# Swapping residues in an antibody against a CsbD family protein

The target is a CsbD family protein from Chloroflexota: MADHSLRDRIQGDWKQLSGSVHHEWSKLTRDDVGQIKGNVEILAGKIQERYSVTEAEASKQIEQWISTFQAYKAKQTNSDPSSES

The starting antibody Fv, numbered sequentially along each chain (H: for heavy, L: for light, with target residues unprefixed): VH: DVQLQESGPSLVKPSQTLSLTCSVTGDSESDDDWSWIRKFPGNRLEYMGYVDLDGDADYNPSLKSRISITRDTSKNQYYLDLNSVTTEDTATYYCANGKGEYWGQGTLVTVSA VL: DIVLTQSPATLSVTPGNSVSLSCRASQSVDFALHWYQQKSHESPRLLIKYIDPRESGIPSRFRGRGRGTRFRLSINSVETEDFGMYFCQQFADDEETFGGGTKLEIK

The predicted pose of the binder on its target:
């Protein structure tokens, strides 16, 4: 899927994702996390700053993290259509 | 390799303050946020709180009135102060990094008259 | 307040058999759920993060899954080294809480 699709997914799902940012990137401070507000470019910038990594590496980590969330969401969706419960 | 070591008294009297130190040594991942967790008799774990890289802390609301978590980054040391302890605070106390990847060995603190 | 309820409290199993440990959340934790193992006289060890993925070095016999507020840790063909305590942890809200634990012991 296109990379801009992942950017839109982060912003749309930010409420669900923001709680795990601290646990995925524990060098991000509370102020860092509060500034992201679903903006993937800000998240990448904070990762680059706190971990002294390249933009490419920060983006790779973000994509891996989002892929884990999307795999979880896909499993929830596939289960729901077969059962109203 | 990152190593965490808790230190402090093993016996504290009721109403006193429990003060523990977490000393972190090892590679660059020691530059992290640091959490305190305790394990009660009966094996229940309780997350107590953490301190971030800027020295800002966040605490379990049940402890907020009597807990303080601080850091001295120049020493790679992280501190837990728990005020007004009772026998119900008897537990093994652990420090850990924010991801939960590295944990100290734990230190048993007994609160007894 | 998000409460995690683990069951059973104790699970006795003969090595070689498979088990499933339950963790139920009082409200949604989305994917923000970890599993830890703690063996006797050791510190907790992170096994599974975000419900499903295993941490590096964790044997494939450990599998996490979850839907809604119900999560499970499966251990296929339990080995003697697997006995100990297992905890789920949530971090979907500011409180970050652990379940009460399941003790896995030899039958």
């Amino acid at each position: 899927m296109a990379d801009h699709s992942l950017r839109d997914r982060i912003q749309g799902d930010w409420k669900q994702l923001s709680g795990s940012v601290h646990h995925e990137w524990s060098k991000l401070t509370r102020d860092d996390v509060g500034q992201i507000k679903g903006n993937v470019e800000i998240l990448a910038g904070k990762i680059q700053e706190r971990y002294s990594v390249t933009e490419a590496e920060a983006s790779k980590q973000i994509e891996q993290w989002i892929s884990t969330f999307q795999a979880y969401k896909a499993k929830q969706t596939n289960s729901d259509p077969s059962s109203e419960s | 390799d990152v190593q965490l070591q808790e230190s402090g008294p093993s016996l504290v009297k009721p109403s006193q303050t429990l003060s523990l130190t977490c000393s972190v040594t090892g590679d660059s991942e020691s530059d992290d946020d640091w959490s305190w967790i305790r394990k009660f008799p009966g094996n229940r774990l309780e997350y107590m709180g953490y301190v971030d890289l800027d020295g800002d802390a966040d605490y379990n609301p049940s402890l907020k009135s009597r807990i303080s978590i601080t850091r001295d980054t120049s020493k790679n040391q992280y501190y837990l102060d728990l005020n007004s302890v009772t026998t119900e605070d008897t537990a093994t106390y652990y420090c850990a990094n924010g991801k939960g990847e590295y944990w100290g060995q734990g230190t048993l603190v007994t609160v007894s008259a | 307040d998000i409460v995690l309820t683990q069951s059973p409290a104790t699970l006795s199993v003969t090595p070689g058999n498979s088990v499933s440990l339950s963790c139920r959340a009082s409200q949604s934790v989305d994917f923000a759920l970890h599993w830890y193992q703690q063996k006797s006289h050791e510190s907790p060890r992170l096994l599974i993060k975000y419900i499903d993925p295993r941490e590096s070095g964790i044997p494939s016999r450990f599998r996490g899954r979850g839907r809604g507020t119900r999560f499970r840790l499966s251990i296929n063909s339990v080995e003697t080294e697997d006995f100990g305590m297992y905890f789920c942890q949530q971090f979907a809200d500011d409180e970050e809480t652990f379940g009460g634990g399941t003790k896995l012991e030899i039958k």

Every structure and outcome here is computed, so each verdict comes from a prediction rather than an assay.

## Glutamate at H:58, serine at L:91

With glutamate in place of H:Asp58 and serine in place of L:Phe91, predicted affinity trails far behind that of the starting design, which remains the parent sequence. Originally, H:Asp58 rests against the target's Arg30, and L:Phe91 against Ser20 and His23. The candidate cannot be placed reliably on the target. Serine may be too small to stand in for the ring, but the effects of the two swaps cannot be separated.

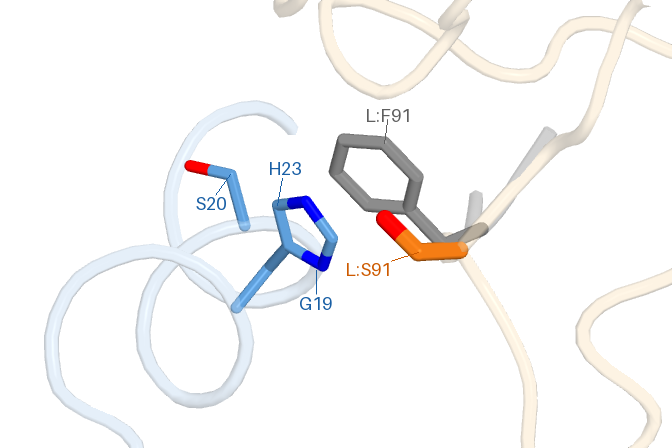
Serine (orange) in place of L:Phe91 (gray), with target residues Gly19, Ser20 and His23 in blue. The close-ups each come from a single predicted structure, whose polar contacts are dashed; some don't hold up in repeat predictions, and the text doesn't count them.

## Tyrosine at H:58, isoleucine at L:53

Tyrosine in place of H:Asp58, together with isoleucine in place of L:Pro53, is expected to improve binding. The positions keep their respective partners, Arg30 and Thr68, perhaps offering them more surface. Elsewhere, H:Asp54 gains a hydrogen bond to Thr29, and H:Lys99 to the backbone of Glu24. Either swap could be responsible, and both enter the parent sequence.

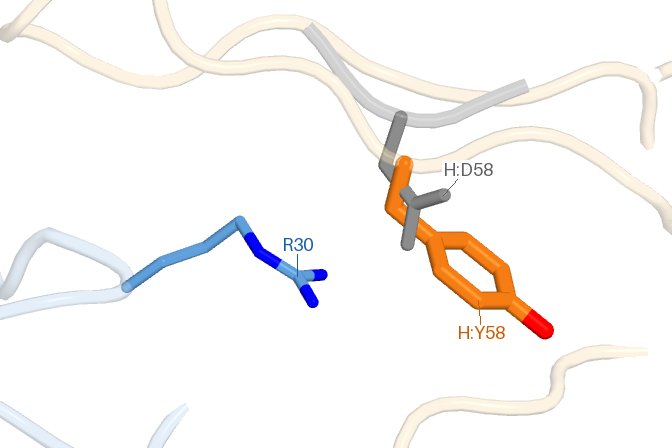
Tyrosine in place of H:Asp58, with target Arg30.

## Asparagine at L:50

When you put asparagine in place of L:Tyr50, predicted affinity falls. The tyrosine hydrogen-bonds to Glu24 and lies against Thr68, whereas asparagine loses the bond and only grazes Thr68. It seems too short to span these helical positions, and tyrosine stays.

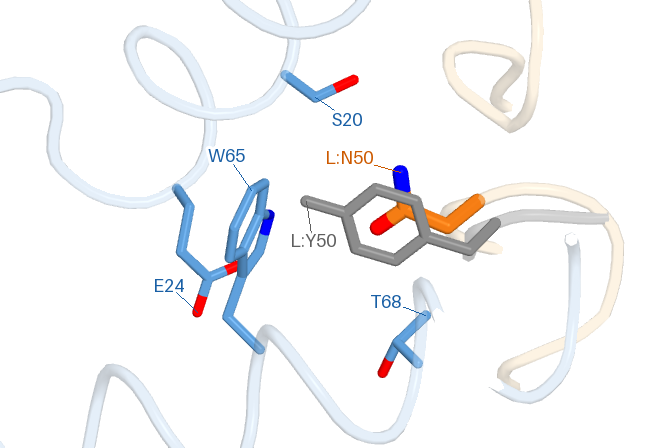
Asparagine in place of L:Tyr50, with target Ser20, Glu24, Trp65 and Thr68.

## Asparagine at H:56, methionine at L:91

The modelled affinity with asparagine in place of H:Asp56 and methionine in place of L:Phe91 trails that of the parent sequence. H:56 merely trades a faint contact with Arg30 for another with Asp31. Methionine keeps His23 but loses Ser20, and hydrogen bonds to Gln16, Thr29 and the Arg30 backbone disappear elsewhere. A flexible chain may fill the ring's space poorly, though its effect is not isolated. Neither swap is kept.

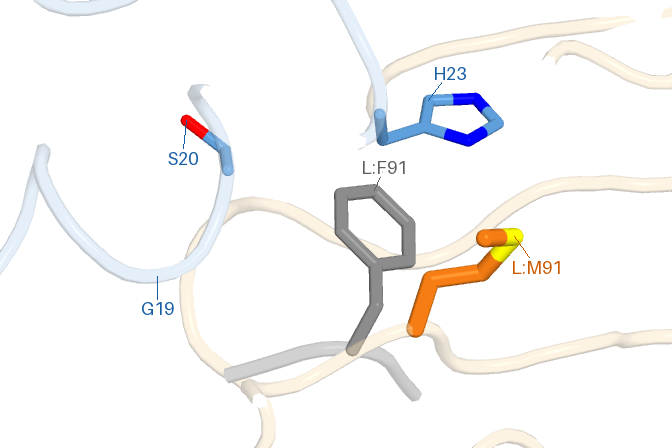
Methionine in place of L:Phe91, with target Gly19, Ser20 and His23.

## Glutamate at H:52

Glutamate in place of H:Asp52 is expected to leave binding about as it is. Both acids sit against Thr29 and hydrogen-bond to the Arg30 backbone, so the extra length appears tolerated, although H:Asp54 loses its hold on Thr29. The parent sequence keeps aspartate.

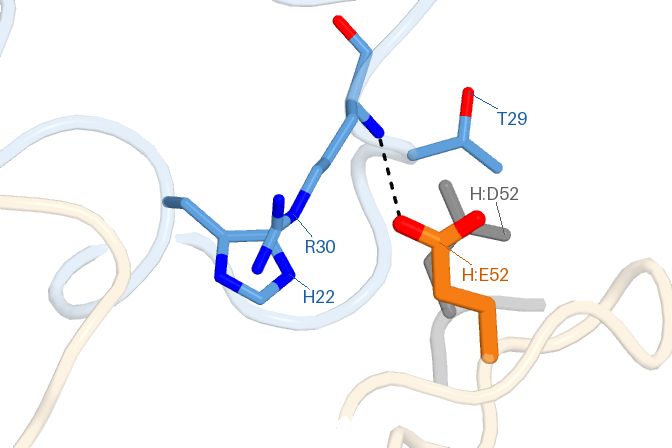
Glutamate in place of H:Asp52, with target His22, Thr29 and Arg30.

## Serine at L:50

Put serine in place of L:Tyr50, and computed affinity falls sharply. No dependable bound structure emerges, and the swap is dropped. Serine retains a hydroxyl, but without the ring it probably can neither carry that group to Glu24 nor cover Thr68.

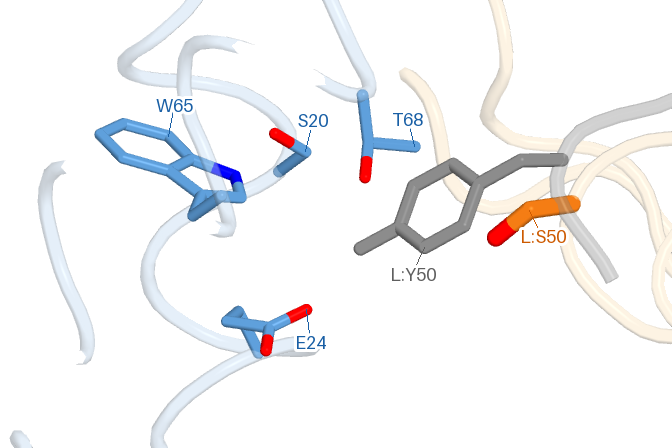
Serine in place of L:Tyr50, with target Ser20, Glu24, Trp65 and Thr68.

## Tyrosine at H:33

The predicted affinity conferred by tyrosine in place of H:Asp33 exceeds that of the parent sequence. Both residues lie against His22 and Ser26. Tyrosine gives up aspartate's hydrogen bond to His22 but bonds to His23, and its backbone pairs with that of Ser26. A long aromatic side chain with a polar tip plausibly suits these histidines, outweighing hydrogen bonds lost elsewhere to Thr29 and Gln16. The swap is carried forward.

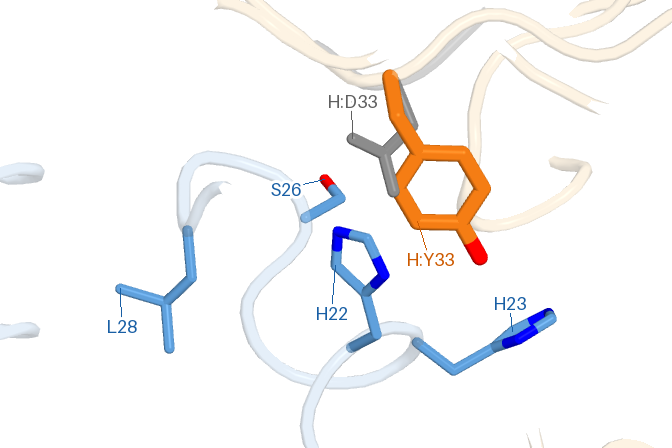
Tyrosine in place of H:Asp33, with target His22, His23, Ser26 and Leu28.

## Glutamine at H:52

Glutamine in place of H:Asp52 is expected to leave binding essentially unchanged. The amide preserves the contacts with Thr29 and the Arg30 backbone and adds a hydrogen bond to His22. Meanwhile H:Tyr50 slips off Arg30 and L:Phe31 off Leu17, which may cancel the gain. The candidate is not adopted.

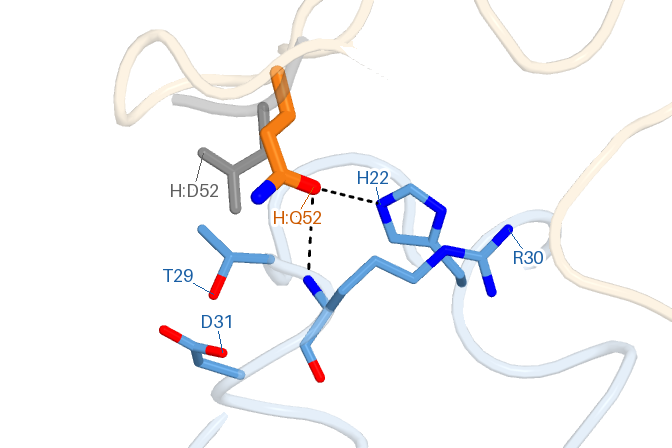
Glutamine in place of H:Asp52, with target His22, Thr29, Arg30 and Asp31.

## Glutamate at H:32, isoleucine at L:91

When you put glutamate in place of H:Asp32 and isoleucine in place of L:Phe91, modelled affinity rises. Glutamate keeps the hydrogen bond to Ser26 and now also lies along Ser26 and Lys27, a loop whose positive charge should welcome an acid. Isoleucine holds both Ser20 and His23, suggesting that this spot needs no ring.

Elsewhere, H:Asp56 forms a salt bridge with Arg30, and neither it nor H:Asp54 still crowds the like-charged target Asp31. Neither swap can be credited alone, and both join the parent sequence.

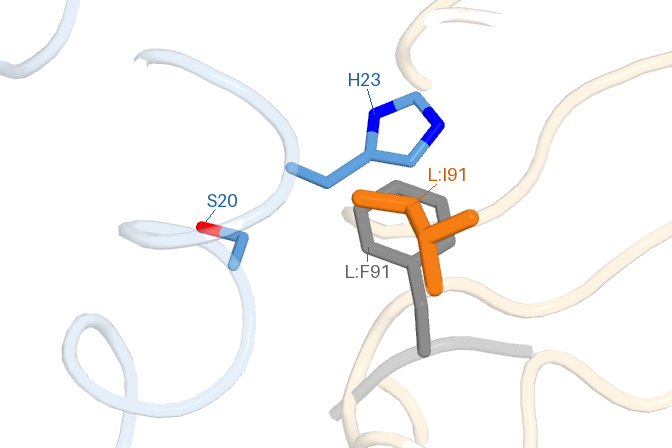
Isoleucine in place of L:Phe91, with target Ser20 and His23.

## Arginine at H:32, phenylalanine at H:58

With arginine in place of H:Glu32 and phenylalanine in place of H:Tyr58, predicted affinity is far below that of the parent sequence. Arginine loses Ser26, hydrogen bond included, and leaves a positive charge beside Lys27. The salt bridge from H:Asp56 to Arg30 also goes. Either ring at H:58 only skims Arg30, so arginine is the likelier cause, though it is not tested alone. Both swaps are discarded.

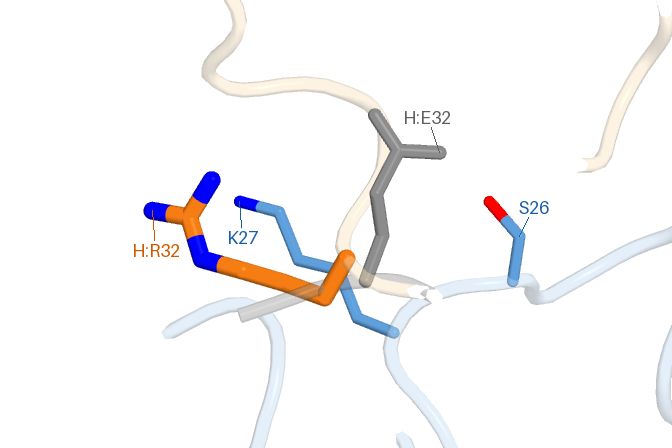
Arginine in place of H:Glu32, with target Ser26 and Lys27.

## Asparagine at H:31 and L:30

Asparagine in place of both H:Asp31 and L:Asp30 is expected to make little difference to binding. H:31 stays against Lys27. At L:30, where aspartate touches Gln16 and Tyr72, asparagine hydrogen-bonds to Asp13 and Gln16 and meets Leu17, Phe69 and Tyr72. Losses elsewhere, including the salt bridge from H:Asp56 to Arg30, may offset these additions. The parent sequence stands.

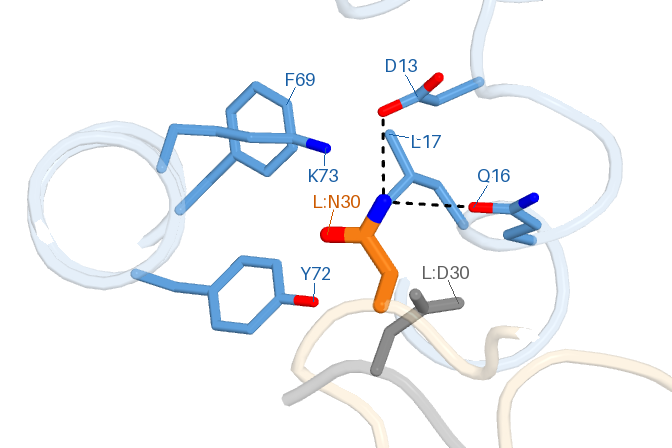
Asparagine in place of L:Asp30, with target Asp13, Gln16, Leu17, Phe69, Tyr72 and Lys73.

## Isoleucine at L:31

Put isoleucine in place of L:Phe31, and computed affinity drops. Phenylalanine nestles into a largely hydrophobic helical patch formed by Leu17, Trp65, Thr68, Phe69 and Tyr72. Isoleucine reaches only Leu17 and Phe69. Being hydrophobic is apparently not enough without the breadth of the ring, so phenylalanine stays.

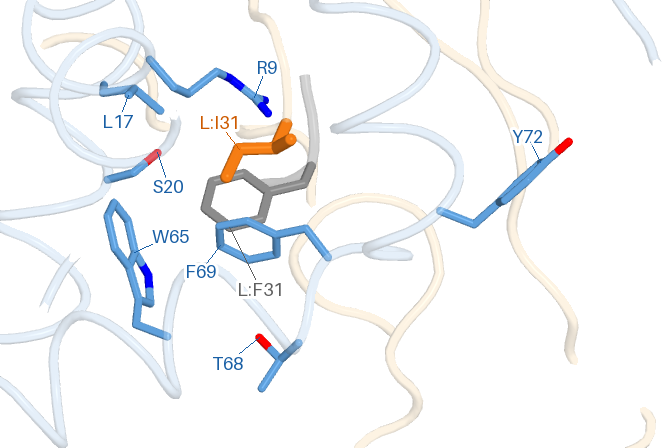
Isoleucine in place of L:Phe31, with target residues including Leu17, Trp65, Thr68, Phe69 and Tyr72.

## Methionine at H:99 and L:34

The predicted affinity conferred by methionine in place of both H:Lys99 and L:His34 trails that of the parent sequence. Lysine donates a hydrogen bond to the Glu24 backbone, which methionine's side chain cannot do; it just brushes His23, Glu24 and Ser26. L:34 has only marginal contact with His23 either way, making the lost bond the more plausible explanation. Neither swap is retained.

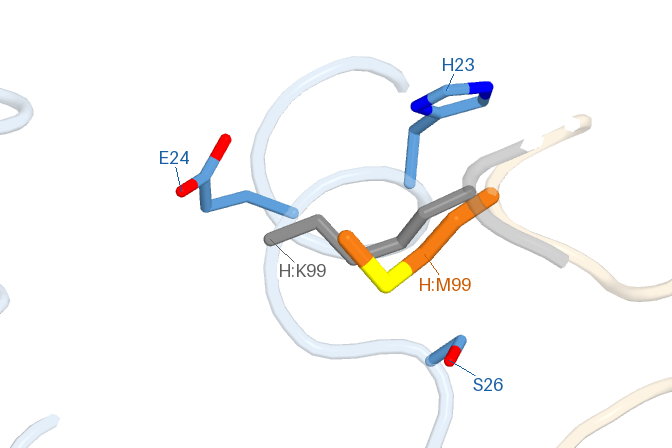
Methionine in place of H:Lys99, with target His23, Glu24 and Ser26.

## Glutamate at H:31 and L:50

Glutamate in place of both H:Asp31 and L:Tyr50 is expected to weaken binding greatly. In the parent sequence, H:Asp31 meets Lys27, while L:Tyr50 engages Glu24 and Thr68. The candidate's placement is too uncertain to show new contacts. Removing the ring and setting an acid near Glu24 is a likely problem, although the heavy-chain swap may contribute. Both are dropped.

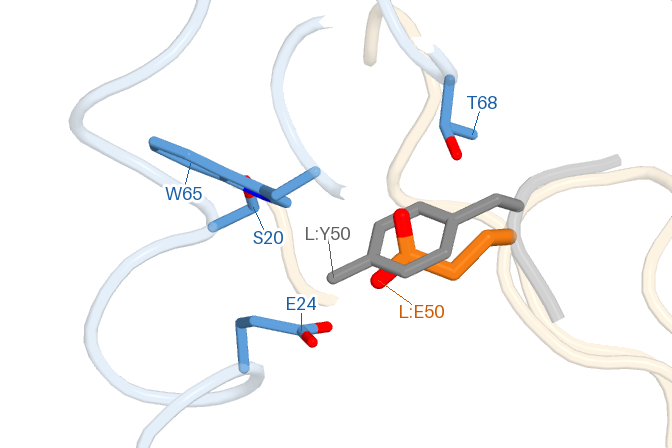
Glutamate in place of L:Tyr50, overlaid on the parent's pose, with target Ser20, Glu24, Trp65 and Thr68.

## Glutamine at H:52, alongside H:Glu32 and L:Ile91

When you put glutamine in place of H:Asp52 in the current parent sequence, predicted affinity rises. Glutamine again keeps Thr29 and the Arg30 backbone bond and adds a hydrogen bond to His22, but now it also presses against that histidine. H:Tyr33 bonds to His23 and the H:Ala57 backbone to Arg30, although some neighboring contacts with Thr29 and Arg30 are lost.

This swap was neutral before H:Glu32 and L:Ile91 arrived, so its value appears to depend on the surrounding sequence. This time it is kept.

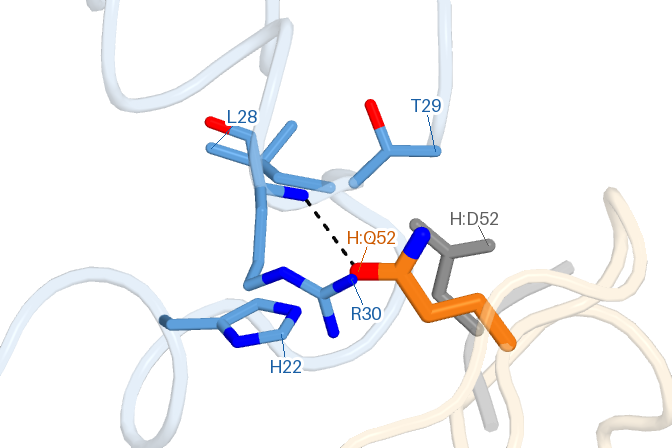
Glutamine in place of H:Asp52, with target His22, Leu28, Thr29 and Arg30.

## Isoleucine at L:50, glutamate at L:52

With isoleucine in place of L:Tyr50 and glutamate in place of L:Asp52, modelled affinity falls far short of the parent sequence's. The salt bridge from L:52 to Lys75 survives, but isoleucine loses Glu24 and scarcely reaches Thr68. H:Tyr50 and H:Gln52 also lose their hydrogen bonds to His22. Given the other L:50 candidates, the missing tyrosine is the probable cause. Neither swap is kept.

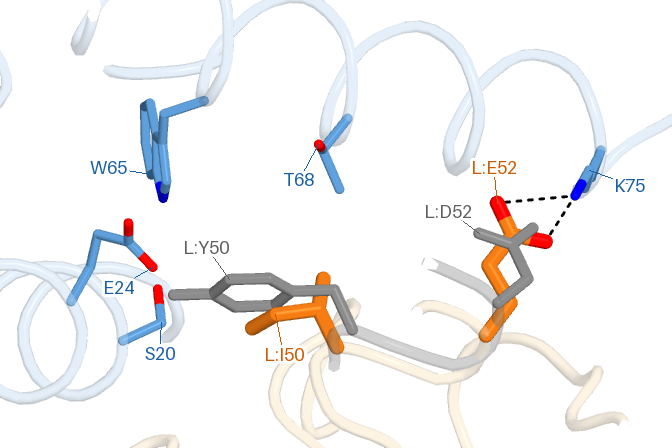
Isoleucine in place of L:Tyr50 and glutamate in place of L:Asp52, with target Ser20, Glu24, Trp65, Thr68 and Lys75.

## Tryptophan at H:29, tyrosine at L:31

Tryptophan in place of H:Glu29, with tyrosine in place of L:Phe31, is expected to weaken binding severely. Tryptophan forfeits a salt bridge with Lys27 and finds no lasting contact of its own. Tyrosine retains only Phe69 from the hydrophobic patch, perhaps because its hydroxyl fits poorly there. Either loss could matter, and the candidate is set aside.

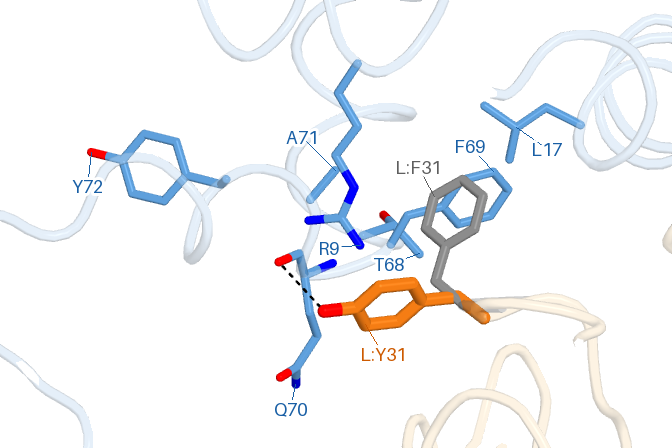
Tyrosine in place of L:Phe31, with target residues including Leu17, Thr68, Phe69 and Tyr72.

## Glutamate at H:58

Put glutamate in place of H:Tyr58, and computed affinity falls. Tyrosine only skims Arg30, whereas glutamate lies against it and forms a salt bridge, so the local contacts do not explain the result. The loss of backbone hydrogen bonds from H:Ala57 to Arg30 and from L:Gly68 to Gln76 may contribute. Tyrosine stays.

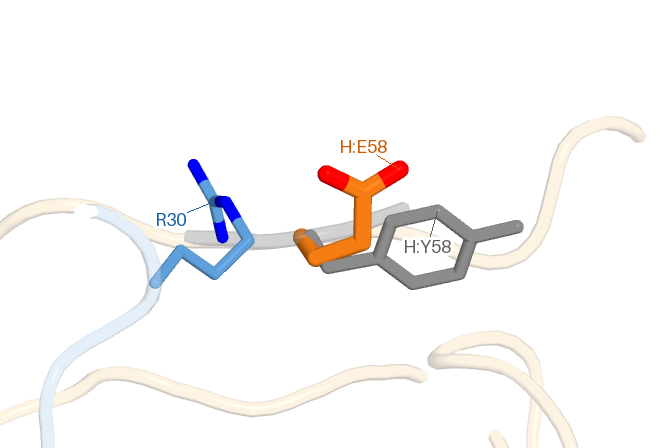
Glutamate in place of H:Tyr58, with target Arg30.

## The resulting design

The best design overall carries H:Glu32, H:Tyr33, H:Gln52, H:Tyr58, L:Ile53 and L:Ile91, and is predicted to bind far better than the starting antibody.

Its sequence: VH: DVQLQESGPSLVKPSQTLSLTCSVTGDSESDEYWSWIRKFPGNRLEYMGYVQLDGDAYYNPSLKSRISITRDTSKNQYYLDLNSVTTEDTATYYCANGKGEYWGQGTLVTVSA VL: DIVLTQSPATLSVTPGNSVSLSCRASQSVDFALHWYQQKSHESPRLLIKYIDIRESGIPSRFRGRGRGTRFRLSINSVETEDFGMYFCQQIADDEETFGGGTKLEIK

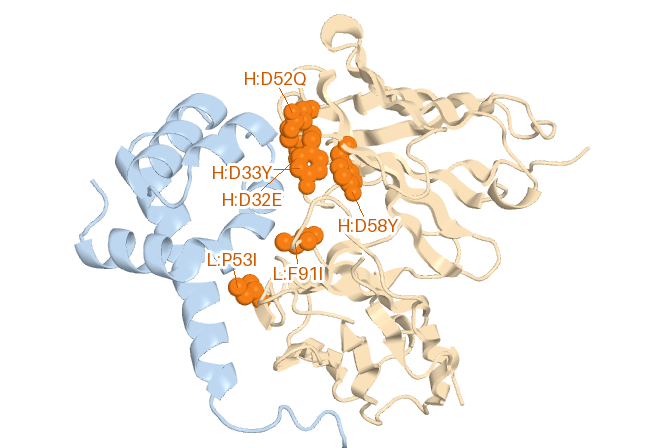
The final complex, with the target pale blue, the binder pale orange and the changed side chains as orange spheres.

## What this target wants from a binder

On the target's helices, the predictions favor phenylalanine at L:31 for the patch around Leu17, Trp65 and Phe69, and tyrosine at L:50 to span Glu24 and Thr68. Isoleucine fits at L:53 against Thr68 and at L:91 against Ser20 and His23, though each arrived with another swap. An acid at L:52 pairs with Lys75, and framework residues L:66 to L:68 hold Gln76.

From His22 to Arg30, the predictions favor hydrogen-bonding side chains with reach: tyrosine at H:33 and, in the final context, glutamine at H:52, alongside the original H:Tyr50 and H:Lys99. Acids at H:29 and H:32 appear to suit the loop around Lys27. At H:58, tyrosine is preferred to glutamate despite the acid's salt bridge.

The predictions disfavor every tested replacement of L:Tyr50 or L:Phe31. On the less direct evidence of paired swaps, they also argue against arginine at H:32, tryptophan at H:29, methionine at H:99, and serine or methionine at L:91.